# Editing a nanobody against a Paraglaciecola protein

The starting design is a 124-residue nanobody that finds no well-defined position on its target, a pyridoxamine 5'-phosphate oxidase putative domain-containing protein from Paraglaciecola. All structures and binding effects here are computed, and only experiments could confirm them.

Target sequence: MIAFKHIKNLVKNSLYCSISTIQDNLPHCSPIGSVYLESTQQGYYLEMFSTAVKKAQSANPNGCILVVNTSIIFWLKSLIRGKFATPPAVRLLVEFGDRRAANDLEQSRFRKKVNIFKRFKGHKVLWSNPSHVREFYVLKIIPVSLGKMTQVDYNQ

Starting nanobody: QVQLQESGGGLVQAGGSLRLSCAASGRTVSDLDMGWFRQAPGKEREFVATVYSRDGNIVYADFVKGRFTLSRDNAKNMVYLQMNSLKPEDTAVYYCGANKYYSPMPREELYDYWGQGTQVTVSS

The two are predicted to dock like this:
């Protein structure tokens, strides 16, 4: 079991996540960068460019969000110590919900997260208009095990 | 490898009570999300109640309406379903289910382990 604070921190501090969907009985995978968990039961992500969920949702609204800690310092410390002090990754099994206009708070959270890249041309192209979110419901939270480096649980 | 064994089913008259038991082995019940589902003939298996190991929270299906109570006995490694005010529509096979990972949606396909079921028959 993983305490929610560790999952929420992992999601909040990850630069990008992978989202998997099923279309016509085949897996599809796309990058997303702005997952937010409101609780252990629901969250949202910014859906500015992807249509994969829309295609999958008509047949199978289920998917998976893989969240990996993207901090180089975290990975280096973990390799030196021979263990992960917090979860290195989780899989969120989800049911995708409605796509809707992002509210002011959701837009603010995203802009704050990507502000470090504000001066790059790519920032303006990719992230200047965080117009929509996709809601999702958490079906199951599955820890990623990386052998003996991962603890049995992270309940503290 | 968790094994689950249900007991306590049987025939009871409407308005009566039964207590279902689920014995777990291979893991302590305090480390599992555990609950009960039921399946009437010709119907899909439906959620009844579950307890989450992380916080001890118990969730009941809407149709329970306070008639059923789920509890754990960590010392005996048991989970119980006390069923009161039974109705003929409660007639079903009752299954004990368990998750080793947190599953906030109590859907059949998300549970990792199942017992073989115990029959509950409520006569009018």
């Amino acid at each position: 079991m993983i305490a929610f604070k560790h999952i929420k921190n992992l999601v909040k501090n990850s630069l990008y996540c992978s989202i998997s969907t099923i279309q016509d009985n085949l897996p599809h995978c796309s990058p997303i960068g702005s997952v937010y968990l409101e609780s252990t039961q629901q969250g949202y992500y910014l859906e500015m460019f992807s249509t994969a969920v829309k295609k999958a949702q008509s047949a199978n609204p289920n998917g998976c969000i893989l969240v990996v800690n993207t901090s180089i310092i975290f990975w280096l410390k973990s390799l030196i110590r021979g263990k992960f002090a917090t979860p290195p990754a989780v899989r969120l099994l989800v049911e995708f919900g409605d796509r809707r206009a992002a509210n002011d708070l959701e837009q603010s959270r995203f802009r704050k997260k990507v502000n470090i890249f504000k001066r790059f041309k790519g920032h303006k192209v990719l992230w200047s208009n965080p117009s929509h979110v996709r809601e999702f419901y958490v079906l199951k939270i599955i820890p990623v095990s990386l052998g003996k480096m991962t603890q049995v649980d992270y309940n503290q | 490898q968790v094994q689950l064994q249900e007991s306590g089913g049987g025939l009871v008259q409407a308005g009566g009570s039964l207590r279902l038991s689920c014995a777990a082995s291979g893991r302590t019940v305090s480390d599992l999300d555990m609950g009960w589902f039921r399946q009437a003939p010709g119907k899909e298996r439906e959620f009844v109640a579950t307890v989450y190991s992380r916080d001890g929270n118990i969730v009941y299906a809407d149709f329970v309406k306070g008639r059923f109570t789920l509890s754990r006995d960590n010392a005996k490694n048991m989970v119980y379903l006390q069923m009161n005010s039974l109705k003929p529509e409660d007639t079903a096979v009752y299954y004990c289910g368990a998750n080793k990972y947190y599953s906030p949606m109590p859907r059949e396909e998300l549970y990792d382990y199942w017992g073989q079921g115990t029959q509950v028959t409520v006569s009018s």

Numbering runs sequentially along each chain and follows no antibody scheme.

1. Isoleucine in place of Tyr102, in CDR3, appears to improve predicted binding greatly. The nanobody now settles, with Ile102 against target Met1, Phe4, Thr40 and Ile141 and a main-chain hydrogen bond to the Ile141 backbone. A compact, branched side chain probably fits this largely nonpolar spot while letting the backbones meet. This design becomes the running best.

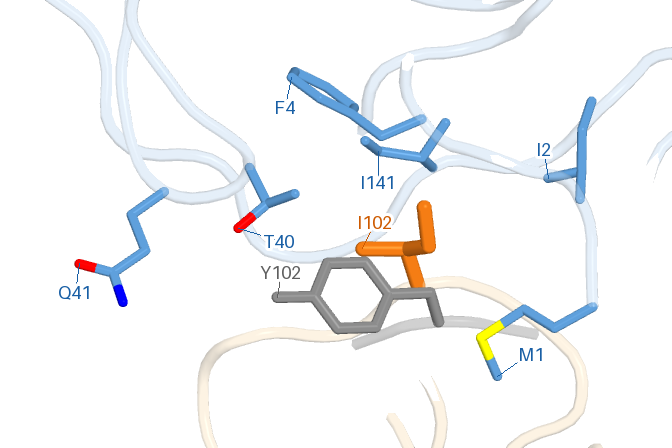
Isoleucine (orange) in place of Tyr102 (gray), with target residues including Met1, Phe4, Thr40 and Ile141 in blue. These views use one predicted model apiece and draw its polar contacts as dashes; some don't hold up in repeat predictions, and the text doesn't count them.

2. In the calculations, tyrosine in place of Glu109, in CDR3, severely compromises binding. Glu109 has no consistent contact with the target, yet the variant loses its defined position, so the contacts do not explain the result.

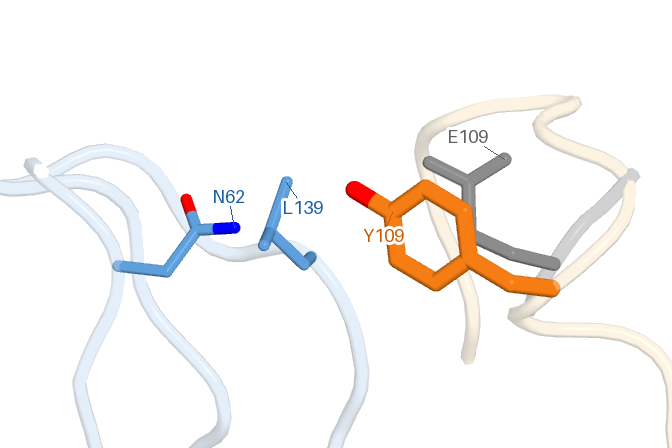
Tyrosine in place of Glu109, with target Asn62 and Leu139.

3. This design has proline in place of Lys100, in CDR3, and is predicted to bind more weakly than the running best. Either residue only grazes target Met1, but binder Met105 loses its packing against target Leu139. Proline restricts the backbone and may shift the loop farther along.

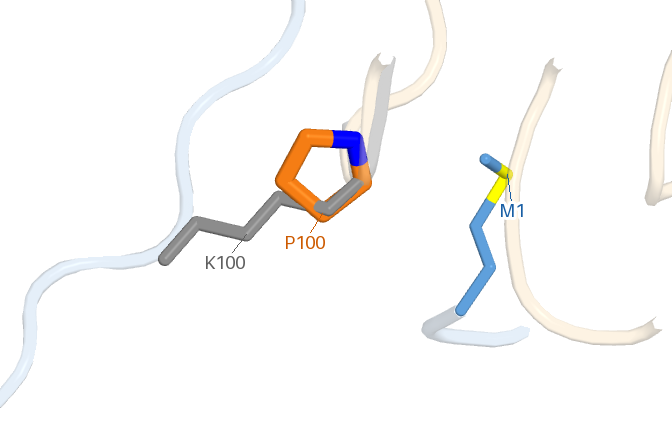
Proline in place of Lys100, with target Met1.

4. Given tyrosine in place of Arg107, in CDR3, the variant is expected to fall far short of the running best. Arg107 forms a salt bridge with target Glu95, which neutral tyrosine cannot reproduce. That loss may be why no reliable complex emerges.

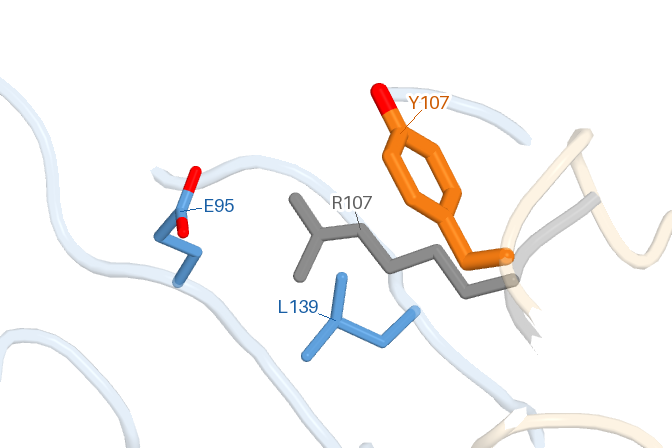
Tyrosine in place of Arg107, overlaid on the earlier design's pose, with target Glu95 and Leu139.

5. Aspartate in place of Asn99, in CDR3, appears to impair predicted binding severely. Asn99 brushes target Met1 and Lys140, whereas the variant cannot be placed with any certainty. An acid near lysine might look attractive, and these light contacts do not account for the loss.

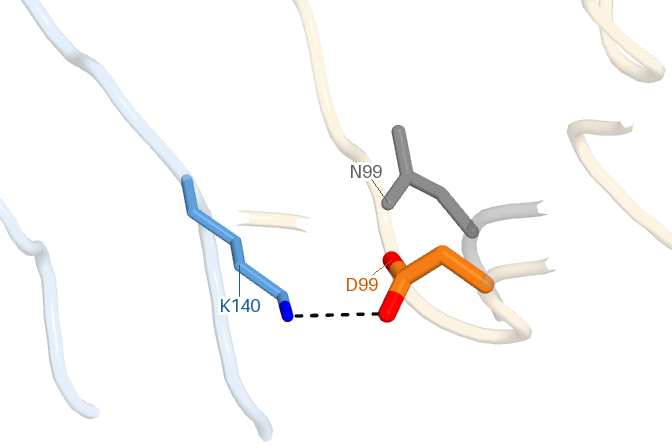
Aspartate in place of Asn99, with target Lys140.

6. As modelled, glutamate in place of Arg54, in CDR2, together with tyrosine in place of Glu109 boosts binding. Arg54 rests on target Thr40, while Glu54 lies against target Phe4 and hydrogen-bonds to its backbone, a natural job for a carboxylate. Tyr109 only skims target Asn62 and Leu139. Since Glu54 is the sole difference from design 2, it seems to drive the recovery, though it is untested without Tyr109. Both edits are carried forward.

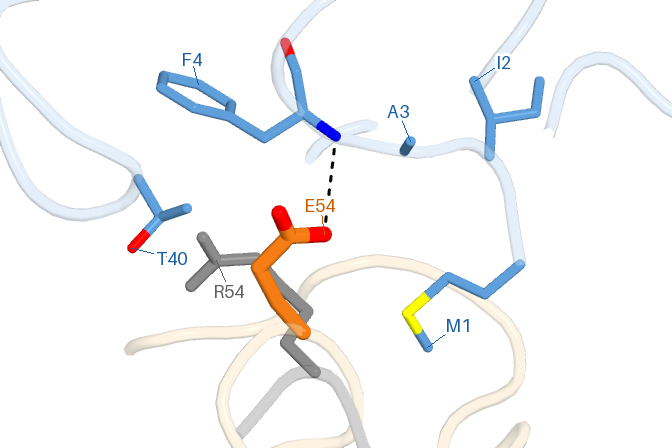
Glutamate in place of Arg54, with target Met1 through Phe4 and Thr40.

7. Here glutamate in place of Lys100 accompanies phenylalanine in place of Ile102, and predicted binding is much weaker than for the running best. Position 100 still grazes target Met1. Phe102 keeps the isoleucine's contacts and adds target Ile2 and Ile7, and binder Ser103 meets target Lys140, but binder Asp31 stops packing on Met1. The ring may be too bulky, although the charge reversal could also be responsible.

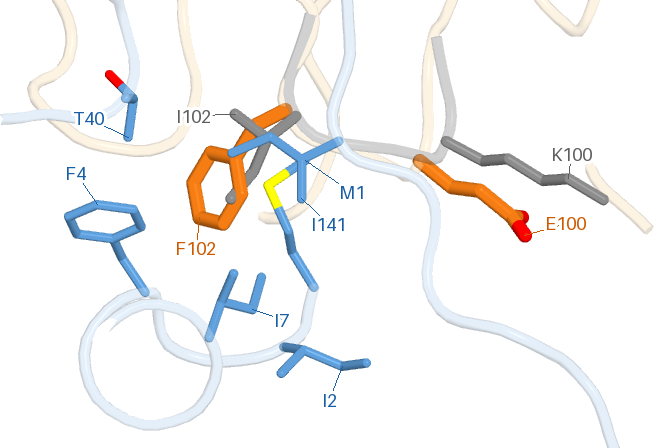
Phenylalanine in place of Ile102 and glutamate in place of Lys100, with target Met1, Ile2, Phe4, Ile7, Thr40 and Ile141.

8. With proline in place of Lys100, now alongside Glu54 and Tyr109, binding is expected to fall far below the running best. The light touch on target Met1 persists and binder Leu110 gains packing on target Lys140. However, the binder loses packing between its Asp31 and target Met1, and between its Pro104 and Met105 and target Leu139. This suggests a rearrangement spreading well beyond the edit.

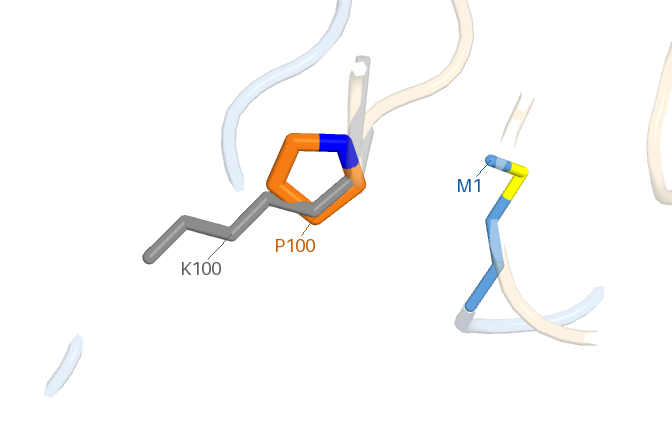
Proline in place of Lys100, with target Met1.

9. Leucine in place of Asp31, in CDR1, with phenylalanine in place of Ser53, in CDR2, appears to weaken predicted binding greatly. Both original residues lie against target Met1, and Asp31 also hydrogen-bonds to its backbone. The variant has no settled position. Leucine cannot make that side-chain bond and phenylalanine may crowd Met1, but their effects cannot be separated.

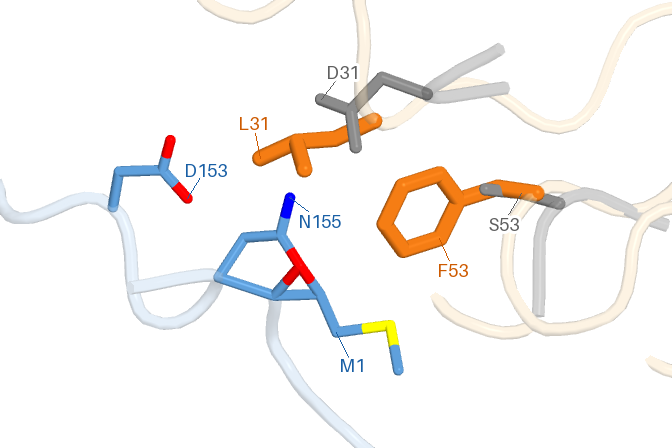
Leucine in place of Asp31 and phenylalanine in place of Ser53, with target Met1, Asp153 and Asn155.

10. In the calculations, arginine in place of Tyr101, in CDR3, badly compromises binding. The tyrosine lies across target Lys140, Ile142 and Pro143, and with arginine the docking becomes uncertain. A ring presumably suits those hydrocarbon surfaces better than a flexible side chain bringing positive charge close to lysine.

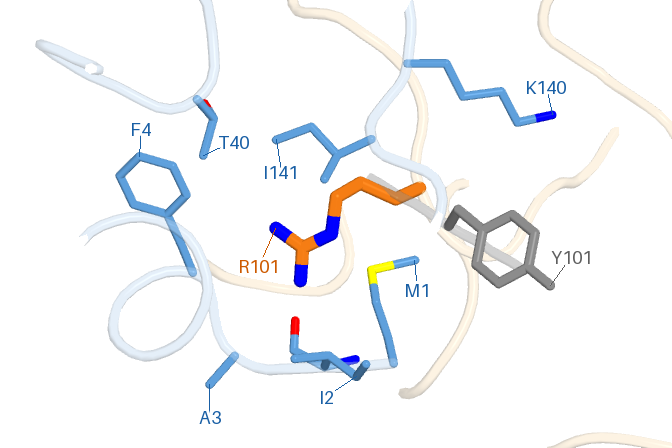
Arginine in place of Tyr101, overlaid on the earlier design's pose, with target residues including Met1, Phe4, Lys140 and Ile141.

11. This design has valine in place of Pro104, in CDR3, and is predicted to bind far more weakly than the running best. Pro104 nestles against target Thr40, Gln41, Val138 and Leu139, while the variant gives no dependable complex. Valine is also nonpolar, so the proline's shape and backbone constraint are probably what matter.

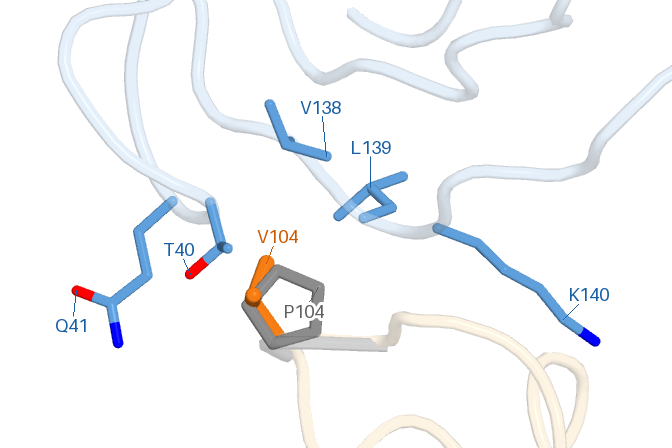
Valine in place of Pro104, with target Thr40, Gln41 and Val138 through Lys140.

12. Given phenylalanine in place of Met105, in CDR3, the variant is expected to fall short of the running best. Methionine rests on target Leu139, but the ring goes to target Gln41, Tyr137 and Val138. Binder Pro104 also loses its packing on Leu139, as does binder Asp31 on target Met1. Accommodating the rigid ring seems to cost contacts elsewhere.

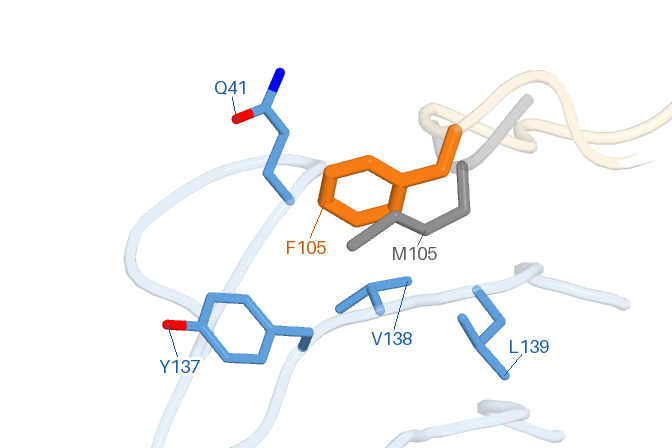
Phenylalanine in place of Met105, with target Gln41 and Tyr137 through Leu139.

13. Leucine in place of Met105 with serine in place of Asp112, both in CDR3, appears to impair predicted binding severely. Met105 contacts target Leu139 and Asp112 forms a salt bridge with target Lys140, whereas the variant has no clear placement. Losing the charge pair is a plausible cause, but neither edit is tested alone.

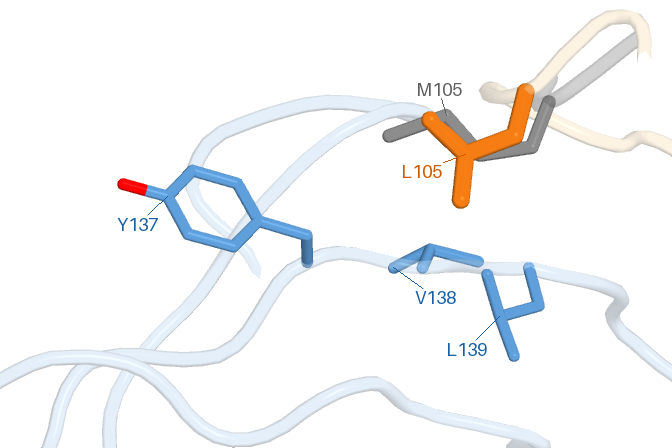
Leucine in place of Met105, overlaid on the earlier design's pose, with target Tyr137 through Leu139.

14. As modelled, tryptophan in place of Ile102 sharply reduces binding. The isoleucine's seat among target Met1, Phe4, Thr40 and Ile141 gives way to an ill-defined complex. Taken with the tyrosine and phenylalanine designs, this suggests that aromatic rings fit poorly here.

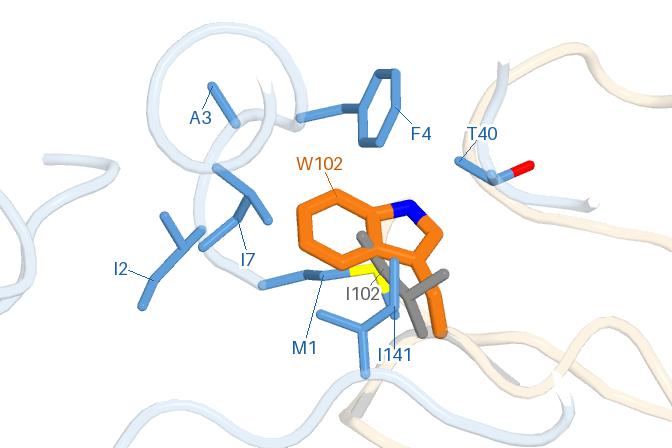
Tryptophan in place of Ile102, with target residues including Met1, Phe4, Thr40 and Ile141.

15. This design has serine in place of Asn99 and is predicted to bind more strongly than the running best. Asn99 by now hydrogen-bonds to target Lys140, while serine only brushes that lysine and target Met1. In exchange, binder Asp33 packs on Met1 and binder Leu110 on Lys140. A smaller, neutral residue may let its neighbours settle closer. The edit is carried forward.

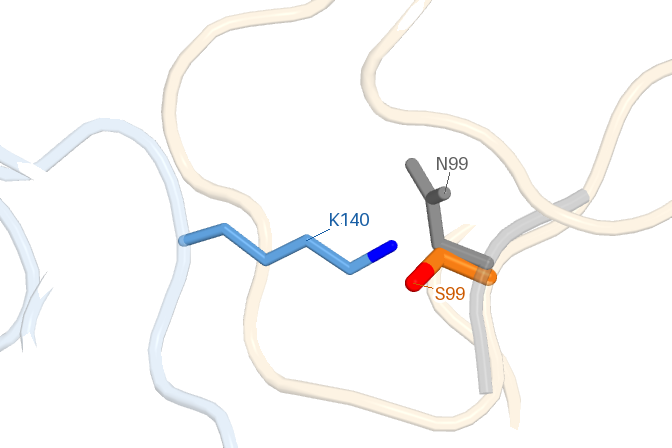
Serine in place of Asn99, with target Lys140.

16. Given proline in place of Lys100, now beside Ser99, the variant is expected to roughly equal the running best. Contact with target Met1 stays marginal, and this time no packing is lost elsewhere. The cost of proline apparently depends on the surrounding loop. The running best keeps Lys100.

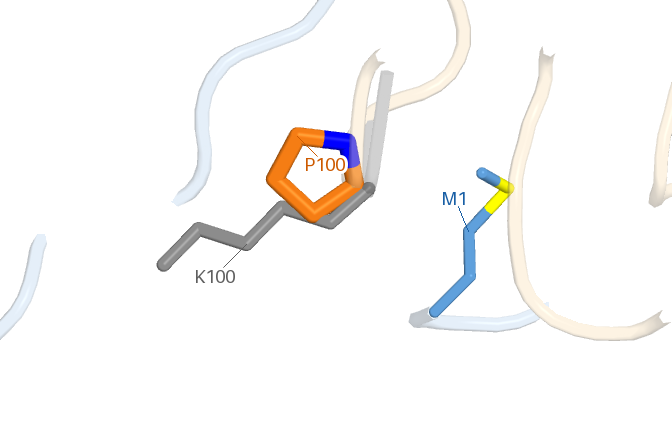
Proline in place of Lys100, with target Met1.

17. Serine in place of Arg27 with glutamate in place of Asp31, both in CDR1, appears to impair predicted binding greatly. Arg27 hardly reaches target Met1, whereas Asp31 packs against it and bonds to its backbone. The variant finds no convincing position. Glutamate keeps the charge but may be too long for that bond, though the loss of Arg27 could also matter.

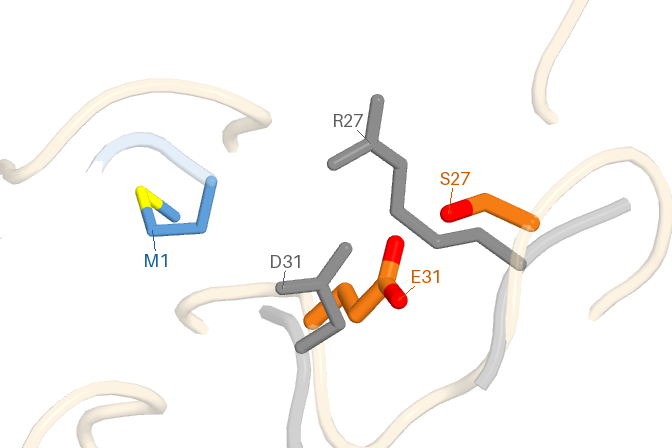
Glutamate in place of Asp31 and serine in place of Arg27, with target Met1.

The best overall is design 15, carrying Glu54, Ser99, Ile102 and Tyr109. It has a well-defined modelled interface and is predicted to bind far better than the start.

Final nanobody: QVQLQESGGGLVQAGGSLRLSCAASGRTVSDLDMGWFRQAPGKEREFVATVYSEDGNIVYADFVKGRFTLSRDNAKNMVYLQMNSLKPEDTAVYYCGASKYISPMPREYLYDYWGQGTQVTVSS

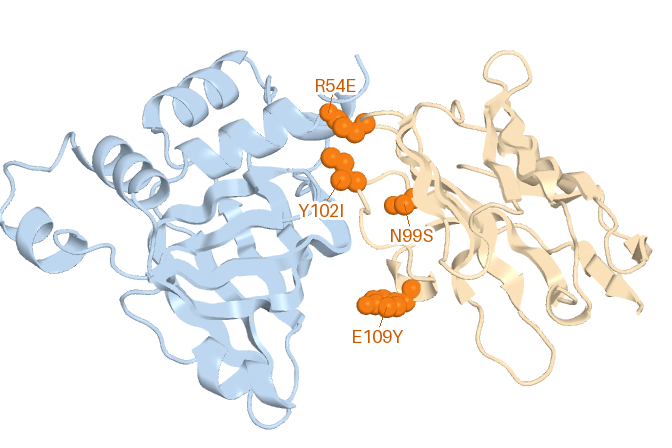
The final complex, with the target pale blue, the binder pale orange and side chains that differ from the start as orange spheres.

The predictions favor a binder that holds both the target's N-terminus and its strand from Val138 to Pro143. In CDR3, that means a compact aliphatic Ile102 with its backbone paired to the strand, an aromatic Tyr101, a rigid Pro104 and a flexible, nonpolar Met105. Binder Leu110 covers target Leu139 and Lys140, and an acidic Asp112 pairs with that lysine. At the N-terminus, the binder's short, polar Asp31, Asp33 and Ser53 surround target Met1, while its Glu54 bonds to the backbone of target Phe4. Small, neutral serine is preferred at binder position 99.

The predictions disfavor aromatic rings at binder positions 102 and 105, aspartate at 99, arginine at 101 and valine at 104. They also favor keeping Arg107, although its salt bridge is not among the final contacts. Both paired edits that replace Asp31 fare poorly, and proline at 100 is neutral at best.